The target was the PNT domain of the human ETS-related transcription factor Elf-3.

Target sequence: NPQMSLEGTEKASWLGEQPQFWSKTQVLDWISYQVEKNKYDASAIDFSRCDMDGATLCNCALEELRLVFGPLGDQLHAQLRDLTSSS

Starting antibody Fv, numbered sequentially along each chain: VH: EVQLVQSGAEVKKPGSSVKVSCKASGGTSSNNYVSWVRQAPGQGLEWMGGIILRFGTTNYAQKFQGRVTITADESTSTAYMELSSLRSEDTAVYYCARLIGASEDDSYYSWGQGTLVTVSS VL: NFMLTQPHSVSESPGKTVTISCTRSSGKRFSFELYWYQQRPGSAPTTVIYREDERPSGVPDRFSGSIDSSSNSASLTISGLKTEDEADYYCQSFDIYKISLVFGGGTKLTVL

Structure prediction before any mutation:
Amino acid sequence: NPQMSLEGTEKASWLGEQPQFWSKTQVLDWISYQVEKNKYDASAIDFSRCDMDGATLCNCALEELRLVFGPLGDQLHAQLRDLTSSS
Amino acid sequence: EVQLVQSGAEVKKPGSSVKVSCKASGGTSSNNYVSWVRQAPGQGLEWMGGIILRFGTTNYAQKFQGRVTITADESTSTAYMELSSLRSEDTAVYYCARLIGASEDDSYYSWGQGTLVTVSS
Amino acid sequence: NFMLTQPHSVSESPGKTVTISCTRSSGKRFSFELYWYQQRPGSAPTTVIYREDERPSGVPDRFSGSIDSSSNSASLTISGLKTEDEADYYCQSFDIYKISLVFGGGTKLTVL
């Protein structure tokens, strides 16, 4: 259940949109939120690999997310499924 | 549907290198992860490493770190596996397996036909 | 590191049901996708189960997969056995800390 938050200097612009329609900036904002929310070590994440829009992100298989994000990959996958299946 | 075609069998001498290709053809290739798995005669499946074609991200099994290089050309939907410093125990059938499907919930591995690499003096 | 342990062989008669187990060696429970592959003699593997219990198009519904978290194991069940089911079967899981695929040792199914 994401809430409106101030990730960096902007509000949570990804709120209220389905993940497949997120821009690259919205994807980056959302991943940054997940890193902070789950207290992951941000230095262990190669954010240069987050250069993707929501359509691309939603098409990543679990294996791809694991290769990019390690243990965070499983969390991102689960959250994306929750977001795309909610009404 | 998507088919994976690997390069042909090779006979190599100890100390040399082999490079095996794996090309996806037919169908739409929305998923970009390719894994390389080998099988020595009479043995089970052994994972070597994998690559995300769109990002070039690789991971290698520790056993092969330093000897294996996996590369890809997304424009031709082709992945490559190069194994160096070959020894007789590297004699095996080398398979590529590509994650295919239209969505993350409907993706599974499709396997190439295998490439026999024989290492002998 | 963890290992996936499968029985070396199983056998059963045509028309019957067989279950092939896959047990994780560590105390951690299965938490993600588990794949099952069929490999007939001289052929490449083919996927028969993905995501624990899903079948690719074209795989008969007599193939099913399941997870038993209490025993840290997974199972491939093949009902209505046919002679063409005689093959080697491998389970496969993912080690998220090593970012690597892990295969079971394989099970030879004989249909007598």
């Amino acid at each position: 259940n994401p809430q409106m938050s101030l990730e960096g200097t902007e509000k949570a612009s990804w709120l209220g949109e389905q993940p497949q329609f997120w821009s690259k900036t919205q994807v980056l904002d959302w991943i940054s939120y997940q890193v902070e929310k789950n207290k992951y070590d941000a230095s262990a994440i190669d954010f240069s690999r987050c250069d993707m829009d929501g359509a691309t992100l939603c098409n990543c298989a679990l294996e791809e997310l694991r290769l990019v994000f390690g243990p965070l990959g499983d969390q991102l996958h689960a959250q994306l499924r929750d977001l795309t299946s909610s009404s | 549907e998507v088919q994976l075609v690997q390069s042909g069998a090779e006979v190599k001498k100890p100390g040399s290198s082999v490079k095996v290709s794996c090309k996806a053809s037919g169908g739409t290739s929305s998923n970009n992860y390719v894994s390389w798995v080998r099988q020595a005669p009479g043995q089970g499946l052994e994972w070597m490493g994998g690559i995300i074609l769109r990002f070039g991200t690789t991971n290698y099994a520790q056993k092969f770190q330093g000897r294996v290089t996996i590369t890809a050309d997304e424009s031709t939907s082709t992945a490559y596996m190069e194994l160096s410093s070959l020894r007789s125990e590297d004699t095996a059938v080398y398979y590529c397996a590509r994650l295919i499907g239209a969505s993350e919930d409907d993706s599974y591995y499709s396997w190439g036909q295998g490439t026999l690499v024989t290492v002998s003096s | 590191n963890f290992m996936l342990t499968q029985p070396h062989s199983v056998s059963e008669s045509p028309g019957k049901t067989v279950t092939i187990s896959c047990t994780r060696s560590s105390g951690k429970r299965f938490s993600f996708e588990l794949y099952w592959y069929q490999q007939r003699p001289g052929s490449a593997p083919t996927t028969v189960i993905y995501r624990e219990d899903e079948r690719p198009s074209g795989v008969p519904d007599r193939f099913s997969g399941s997870i038993d978290s209490s025993s840290n194991s997974a199972s491939l069940t093949i009902s209505g056995l046919k002679t063409e089911d005689e093959a080697d079967y491998y389970c496969q899981s993912f080690d998220i800390y090593k970012i690597s695929l892990v295969f079971g040792g394989g099970t030879k199914l004989t249909v007598l």

No binding experiment stood behind this work: the structures and outcomes were all computed predictions.

## Variant 1: light Glu33

With light glutamate 33 to histidine, predicted binding stayed as poor as that of the starting design, which was the first reference. The mutation removed a negative charge from CDR-L1, but neither antibody could be placed reliably on the target.

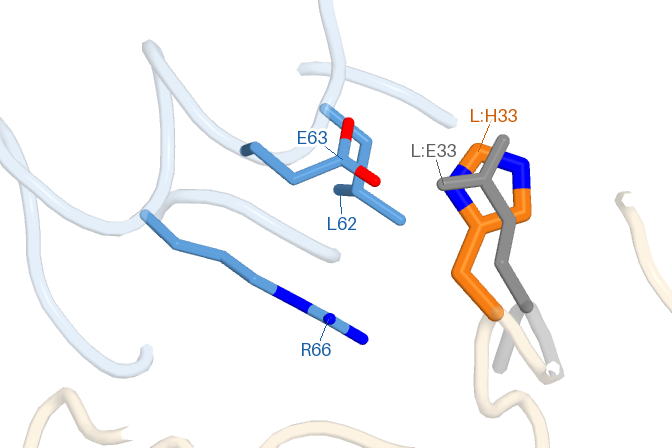
Light glutamate 33 to histidine, with the old side chain in gray, the new one in orange, and target Leu62, Glu63 and Arg66 in blue. Here and below, any dashes link polar atoms that lie close in one sampled model; the description keeps to bonds found in a majority of the models.

## Variant 2: heavy Glu104

Heavy glutamate 104 to glycine was predicted to be affinity-neutral. Glycine removed an acidic side chain from CDR-H3 and allowed more backbone freedom, yet the binding orientation remained uncertain.

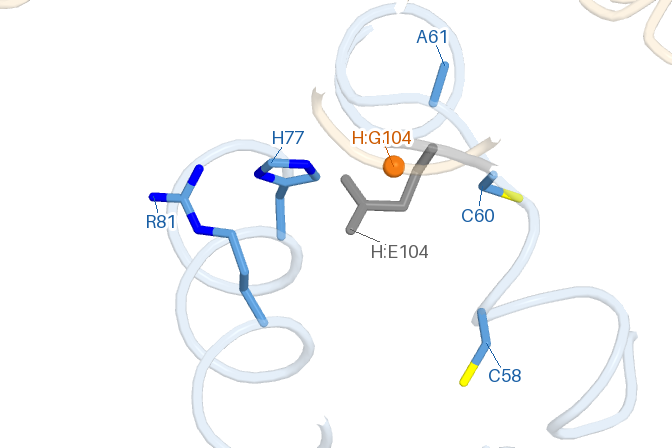
Heavy glutamate 104 to glycine, with target Cys58, Cys60, Ala61, His77 and Arg81.

## Variant 3: light Ile96

The light isoleucine 96 to leucine mutation did nothing for modelled binding. It moved the branch point of a hydrophobic CDR-L3 side chain without altering its size, and no dependable complex emerged.

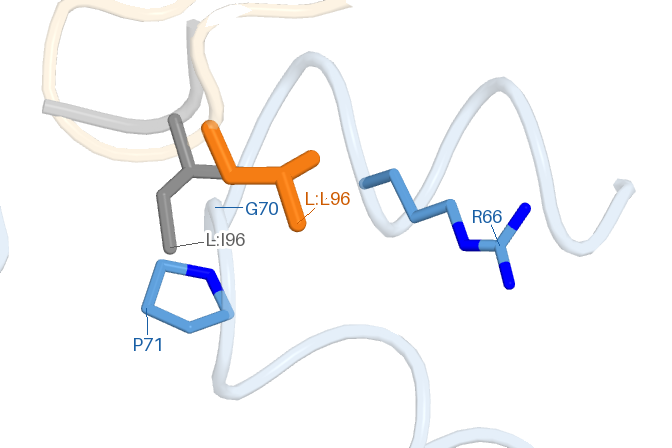
Light isoleucine 96 to leucine, with the old binder overlaid on the new pose beside target Arg66, Gly70 and Pro71.

## Variant 4: heavy Asp105

With heavy aspartate 105 to tyrosine, the antibody was expected to bind just as poorly. An aromatic ring offers more surface for burial than a short carboxylate, but adding one here in CDR-H3 did not settle the antibody on the target.

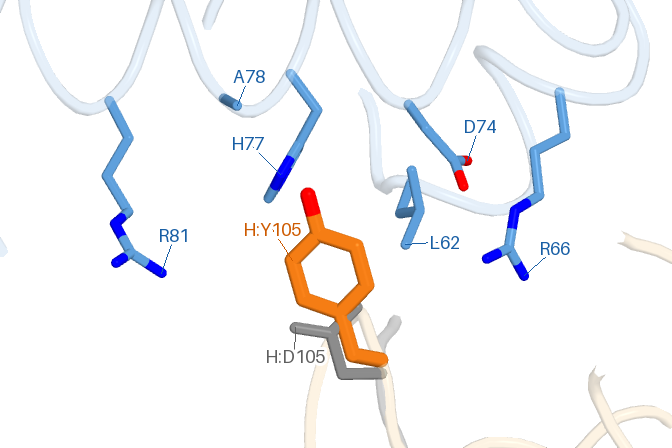
Heavy aspartate 105 to tyrosine, with the old binder overlaid on the new pose beside target Leu62, Asp74, His77 and Arg81.

## Variant 5: heavy Asn32

The takeaway for heavy asparagine 32 to lysine was that predicted binding held steady. A long, positive side chain replaced a short amide in CDR-H1, but the complex was still too uncertain for contacts to be assigned.

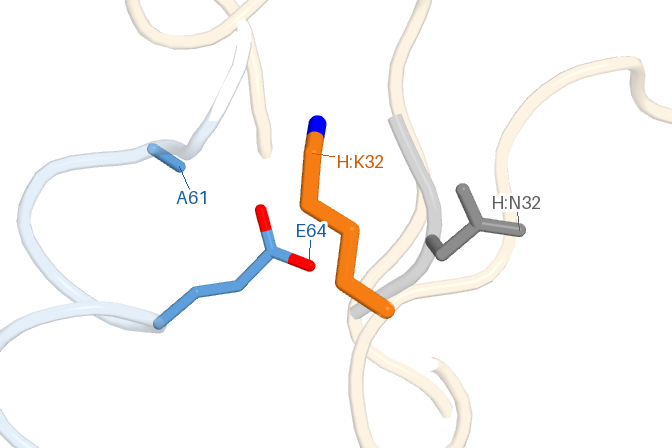
Heavy asparagine 32 to lysine, with target Ala61 and Glu64.

## Variant 6: heavy Asn32

With heavy asparagine 32 to arginine, computed binding was about the same. Arginine offers more hydrogen-bond donors than lysine, yet it too left the orientation unresolved. The starting design remained the reference.

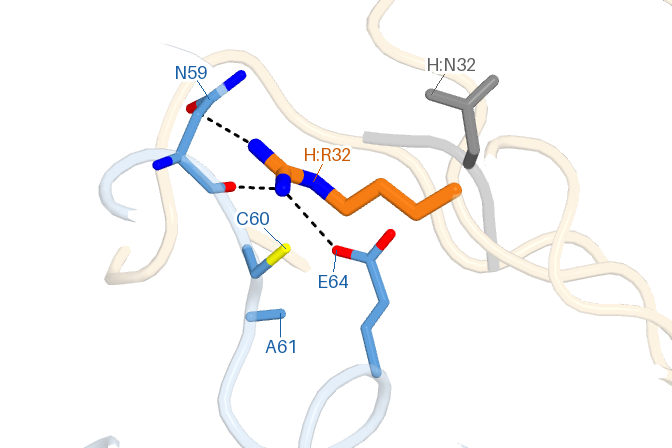
Heavy asparagine 32 to arginine, with target Asn59, Cys60, Ala61 and Glu64.

## Variant 7: light Phe94

Light phenylalanine 94 to leucine was predicted to be affinity-enhancing. The antibody now took up a credible position, with light Leu94 in CDR-L3 resting against target Arg66. The smaller aliphatic side chain may have fitted where a rigid ring could not, although the phenylalanine had no trustworthy contacts for comparison. This variant became the reference.

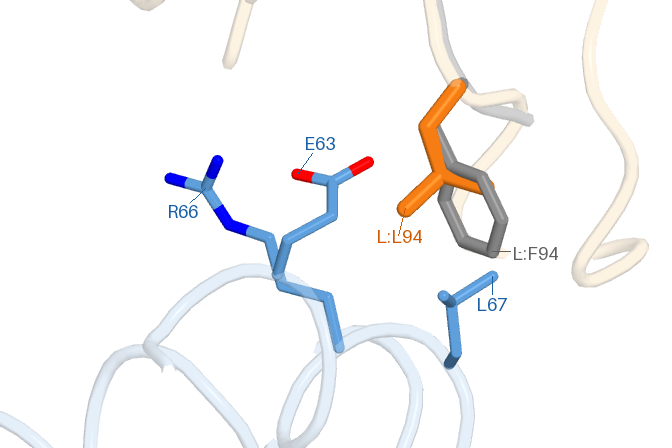
Light phenylalanine 94 to leucine, with the old binder overlaid on the new pose beside target Glu63, Arg66 and Leu67.

## Variant 8: light Ile96

The light isoleucine 96 to tyrosine mutation was roughly neutral for predicted binding. Both side chains lay against target Arg66, Gly70 and Pro71, and tyrosine added a hydrogen bond to that arginine. Elsewhere, heavy Asn31 gained hydrogen bonds while heavy Ile52 lost contact with target Val68, so gains and losses may have cancelled. The mutation was not kept.

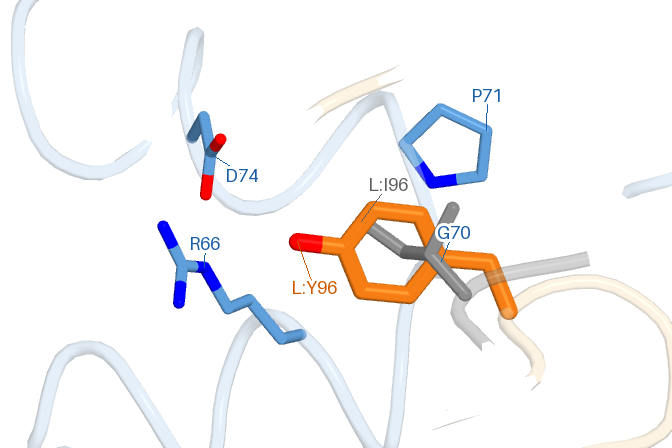
Light isoleucine 96 to tyrosine, with target Arg66, Gly70, Pro71 and Asp74.

## Variant 9: heavy Ser30

With heavy serine 30 to arginine, the antibody was expected to bind about as tightly. This CDR-H1 serine only grazed target Glu64, and arginine merely extended that glancing contact to target Cys58, Asn59 and Cys60. The position seemed too peripheral for a positive charge to matter, and serine stayed.

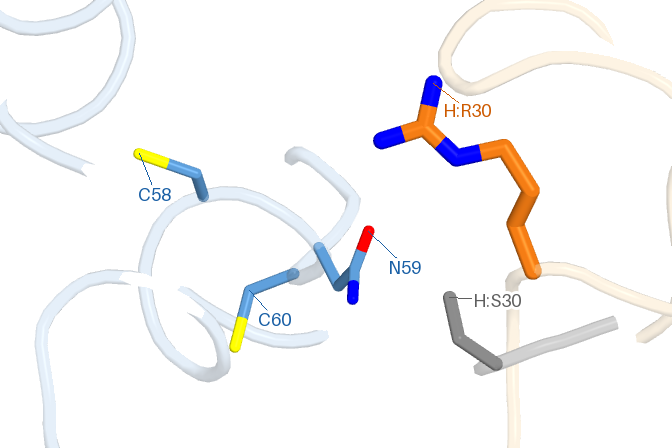
Heavy serine 30 to arginine, with target Cys58, Asn59 and Cys60.

## Variant 10: light Glu33

For light glutamate 33 to tyrosine, the prediction was that binding held steady. The glutamate formed a salt bridge with target Arg66 but also sat near the like charge of target Glu63. Tyrosine simply leaned on the arginine. Removing an attraction and a repulsion together plausibly made an even trade, and the reference stood.

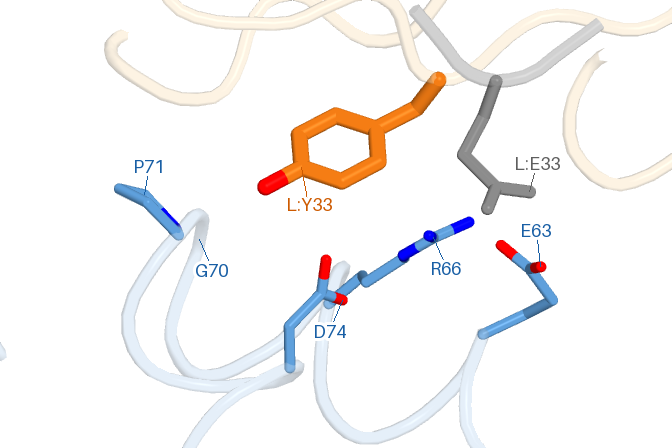
Light glutamate 33 to tyrosine, with target Glu63, Arg66, Gly70, Pro71 and Asp74.

## Variant 11: heavy Asn32

With heavy asparagine 32 to arginine, now alongside light Leu94, predicted binding improved greatly. Asparagine had hydrogen-bonded to target Glu64 through its backbone. Arginine formed a salt bridge with that glutamate, lay along it and target Ala61, and hydrogen-bonded to the backbone of target Asn59. These gains apparently outweighed losses elsewhere, including the salt bridge from light Glu33 to target Arg66.

The same mutation had made little difference in variant 6, which lacked only light Leu94. The arginine probably needed a well-seated antibody before it could reach its partners. This variant became the reference.

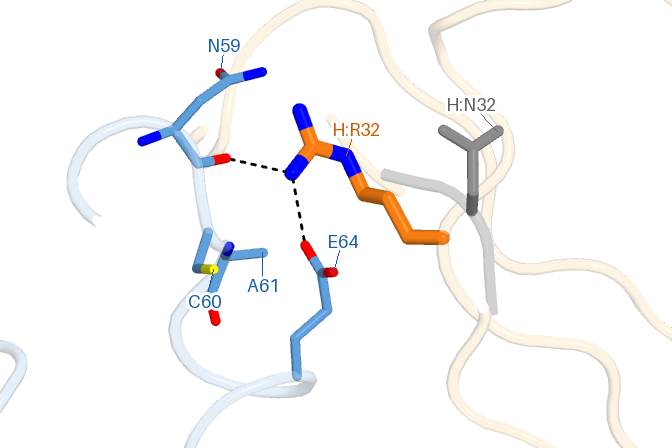
Heavy asparagine 32 to arginine, beside target Asn59, Cys60, Ala61 and Glu64.

## Variant 12: light Phe32

Light phenylalanine 32 to serine was computed to be about affinity-neutral. The CDR-L1 ring had only brushed target Arg66, and serine made similarly faint contact with target Leu62 and Arg66. With so little of the ring engaged, there was presumably little to lose. The reference was unchanged.

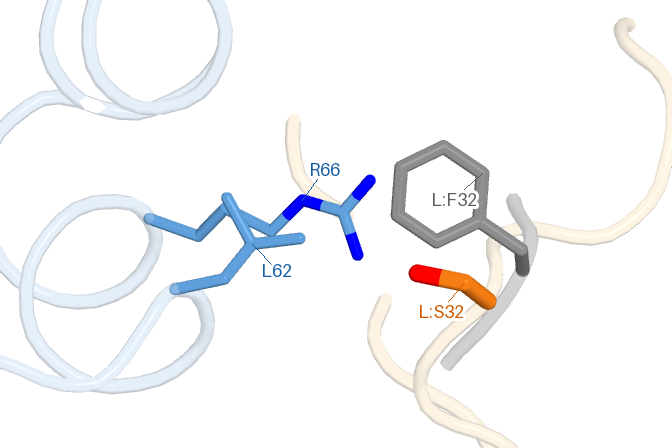
Light phenylalanine 32 to serine, with target Leu62 and Arg66.

## Variant 13: light Ile99

The light isoleucine 99 to lysine mutation helped predicted binding by a wide margin. This CDR-L3 isoleucine had rested on target Leu67 and Gly70. Lysine kept those contacts, reached target Val68 and hydrogen-bonded to its backbone. Carbonyls near the end of a helix often lack partners, so a long hydrocarbon stem tipped with a donor probably suited this site. The variant became the reference.

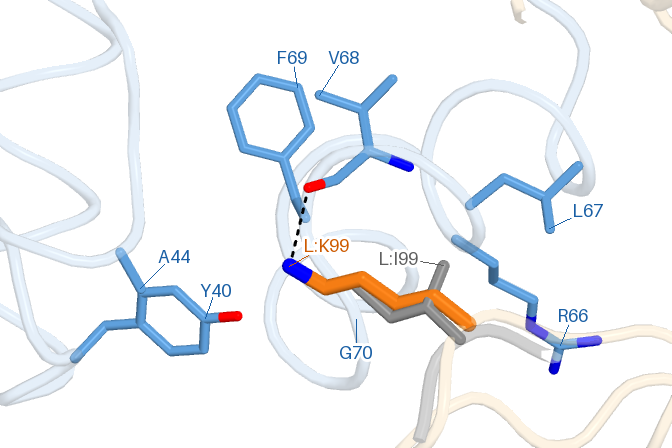
Light isoleucine 99 to lysine, with target Tyr40, Ala44 and Arg66 through Gly70.

## Variant 14: heavy Phe55

With heavy phenylalanine 55 to aspartate, the antibody was expected to bind far less tightly. The CDR-H2 ring had nestled among target Cys50, Met52, Cys60, Val68 and Phe69. With aspartate, the complex could no longer be modelled reliably. A small carboxylate would cover little of this hydrophobic patch and be costly to strip of water, which likely explained the loss. Phenylalanine was retained.

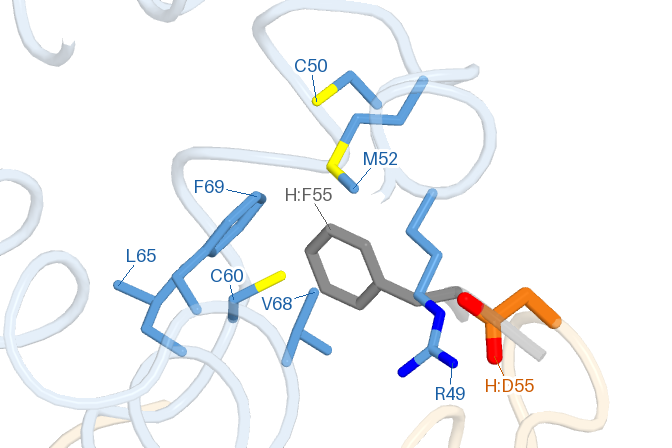
Heavy phenylalanine 55 to aspartate, with target Cys50, Met52, Cys60, Val68 and Phe69.

## Variant 15: light Lys99

The takeaway for light lysine 99 to arginine was that modelled binding held steady. Arginine preserved the contacts with target Leu67, Val68 and Gly70, including the backbone hydrogen bond, and also touched target Phe69. The two long donors appeared interchangeable, and lysine stayed.

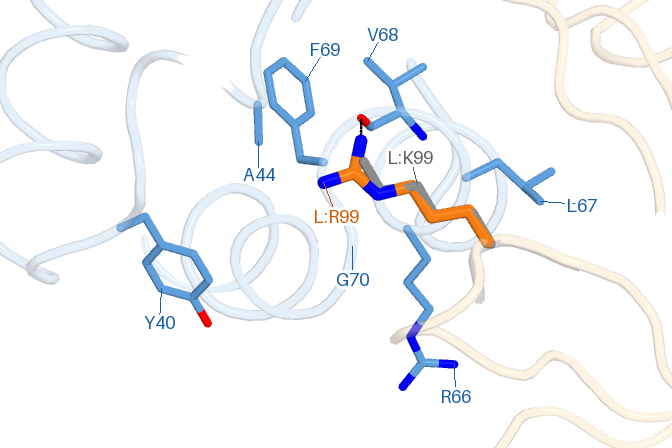
Light lysine 99 to arginine, with target Leu67, Val68, Phe69 and Gly70.

## Variant 16: light Tyr97

With light tyrosine 97 to leucine, predicted binding hardly moved. Either side chain at this CDR-L3 position sat against target Pro71, suggesting that nonpolar surface sufficed without a ring or hydroxyl. The mutation was not carried forward.

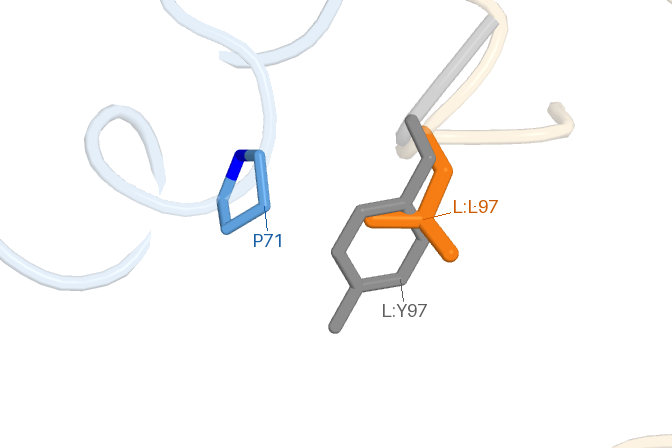
Light tyrosine 97 to leucine, with target Pro71.

## Variant 17: light Lys99

Light lysine 99 to phenylalanine was predicted to be slightly affinity-reducing. The ring covered target Leu67 through Gly70 but could not reproduce lysine's hydrogen bond to the Val68 backbone. Isoleucine also lacked that bond and had trailed lysine by much more. Reaching target Val68, as lysine, arginine and phenylalanine all did, may therefore have mattered more than the bond itself. Lysine was kept.

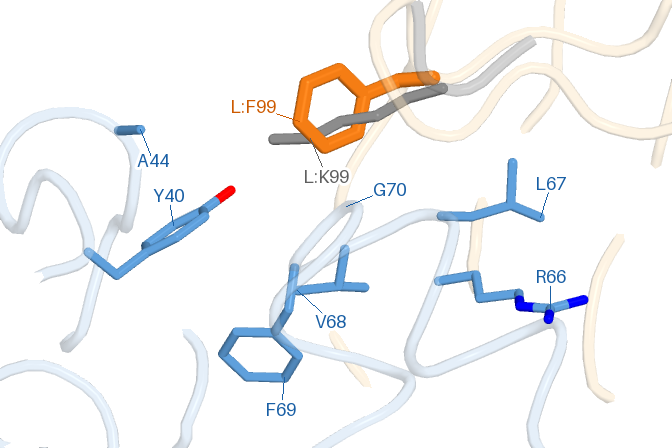
Light lysine 99 to phenylalanine, with target Leu67, Val68, Phe69 and Gly70.

## Variant 18: heavy Arg54

The heavy arginine 54 to serine mutation hurt predicted binding. From CDR-H2, arginine had formed a salt bridge with target Glu64, lain against target Asn59 and hydrogen-bonded to its backbone. Serine only skimmed the surface, apparently too short, and lacking the charge, to take over. Arginine stayed.

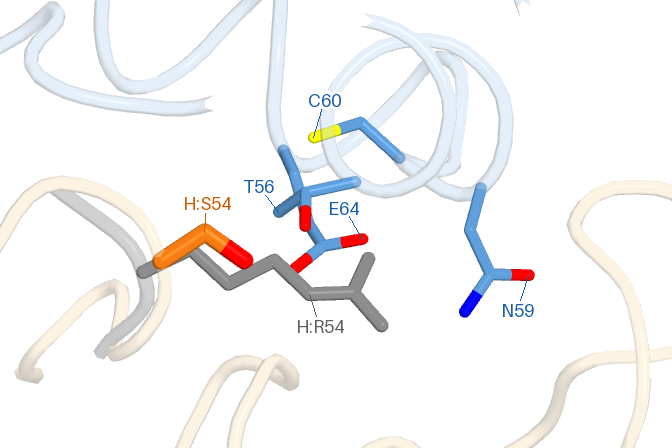
Heavy arginine 54 to serine, with target Thr56, Asn59, Cys60 and Glu64.

## Variant 19: heavy Arg32

With heavy arginine 32 to tyrosine, the antibody was expected to bind less tightly. Tyrosine lay against target Ala61 and Glu64, but the salt bridge to that glutamate and the hydrogen bonds to target Asn59 were gone. Bulk alone seemed unable to replace these polar interactions, and the mutation was dropped.

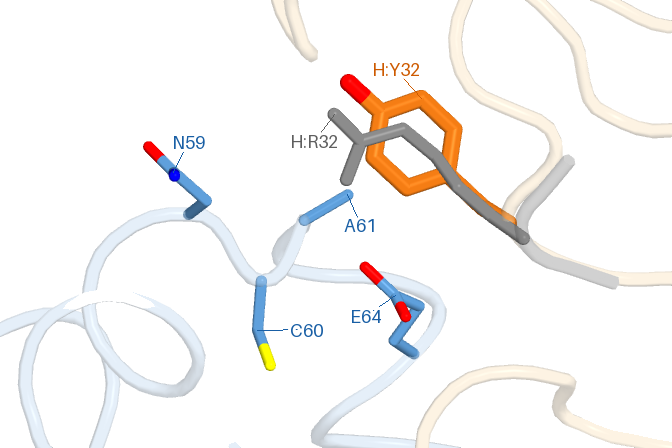
Heavy arginine 32 to tyrosine, with target Asn59, Cys60, Ala61 and Glu64.

## The final design

The best design was variant 13, predicted to bind far better than the start and with a confidently modelled interface. It carried light phenylalanine 94 to leucine, heavy asparagine 32 to arginine and light isoleucine 99 to lysine.

Final sequence: VH: EVQLVQSGAEVKKPGSSVKVSCKASGGTSSNRYVSWVRQAPGQGLEWMGGIILRFGTTNYAQKFQGRVTITADESTSTAYMELSSLRSEDTAVYYCARLIGASEDDSYYSWGQGTLVTVSS VL: NFMLTQPHSVSESPGKTVTISCTRSSGKRFSFELYWYQQRPGSAPTTVIYREDERPSGVPDRFSGSIDSSSNSASLTISGLKTEDEADYYCQSLDIYKKSLVFGGGTKLTVL

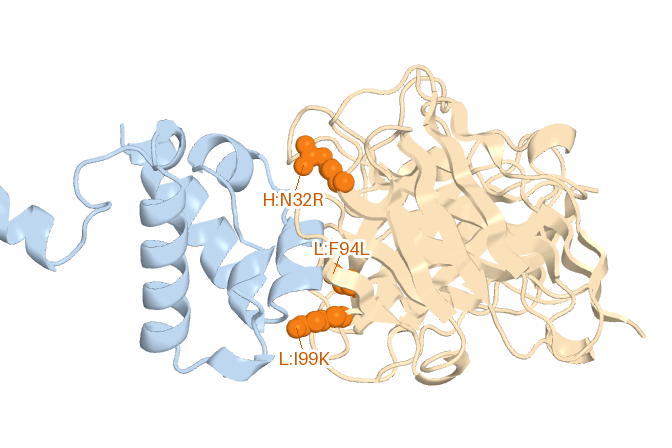
The final complex, with the target in pale blue, the binder in pale orange and the side chains that differ from the start as orange spheres.

On the heavy chain, the predictions favored arginines at positions 32 and 54, each pairing with target Glu64 and hydrogen-bonding to the backbone of target Asn59. They also favored a large hydrophobic residue such as phenylalanine at heavy 55, covering the patch around target Met52, Val68 and Phe69.

On the light chain, they favored leucine at position 94, against target Arg66 and Leu67, and the benefit of heavy Arg32 appeared only with it in place. Light 99 did best with lysine or arginine, long enough to reach target Val68 and able to bond to its backbone. The substitutions tried at light 32, 33, 96 and 97 and at heavy 30 made little difference.

The predictions argued most strongly against aspartate at heavy 55 and the short, branched isoleucine at light 99. They also disfavored phenylalanine at light 94 and the uncharged replacements tried for the arginines facing target Glu64.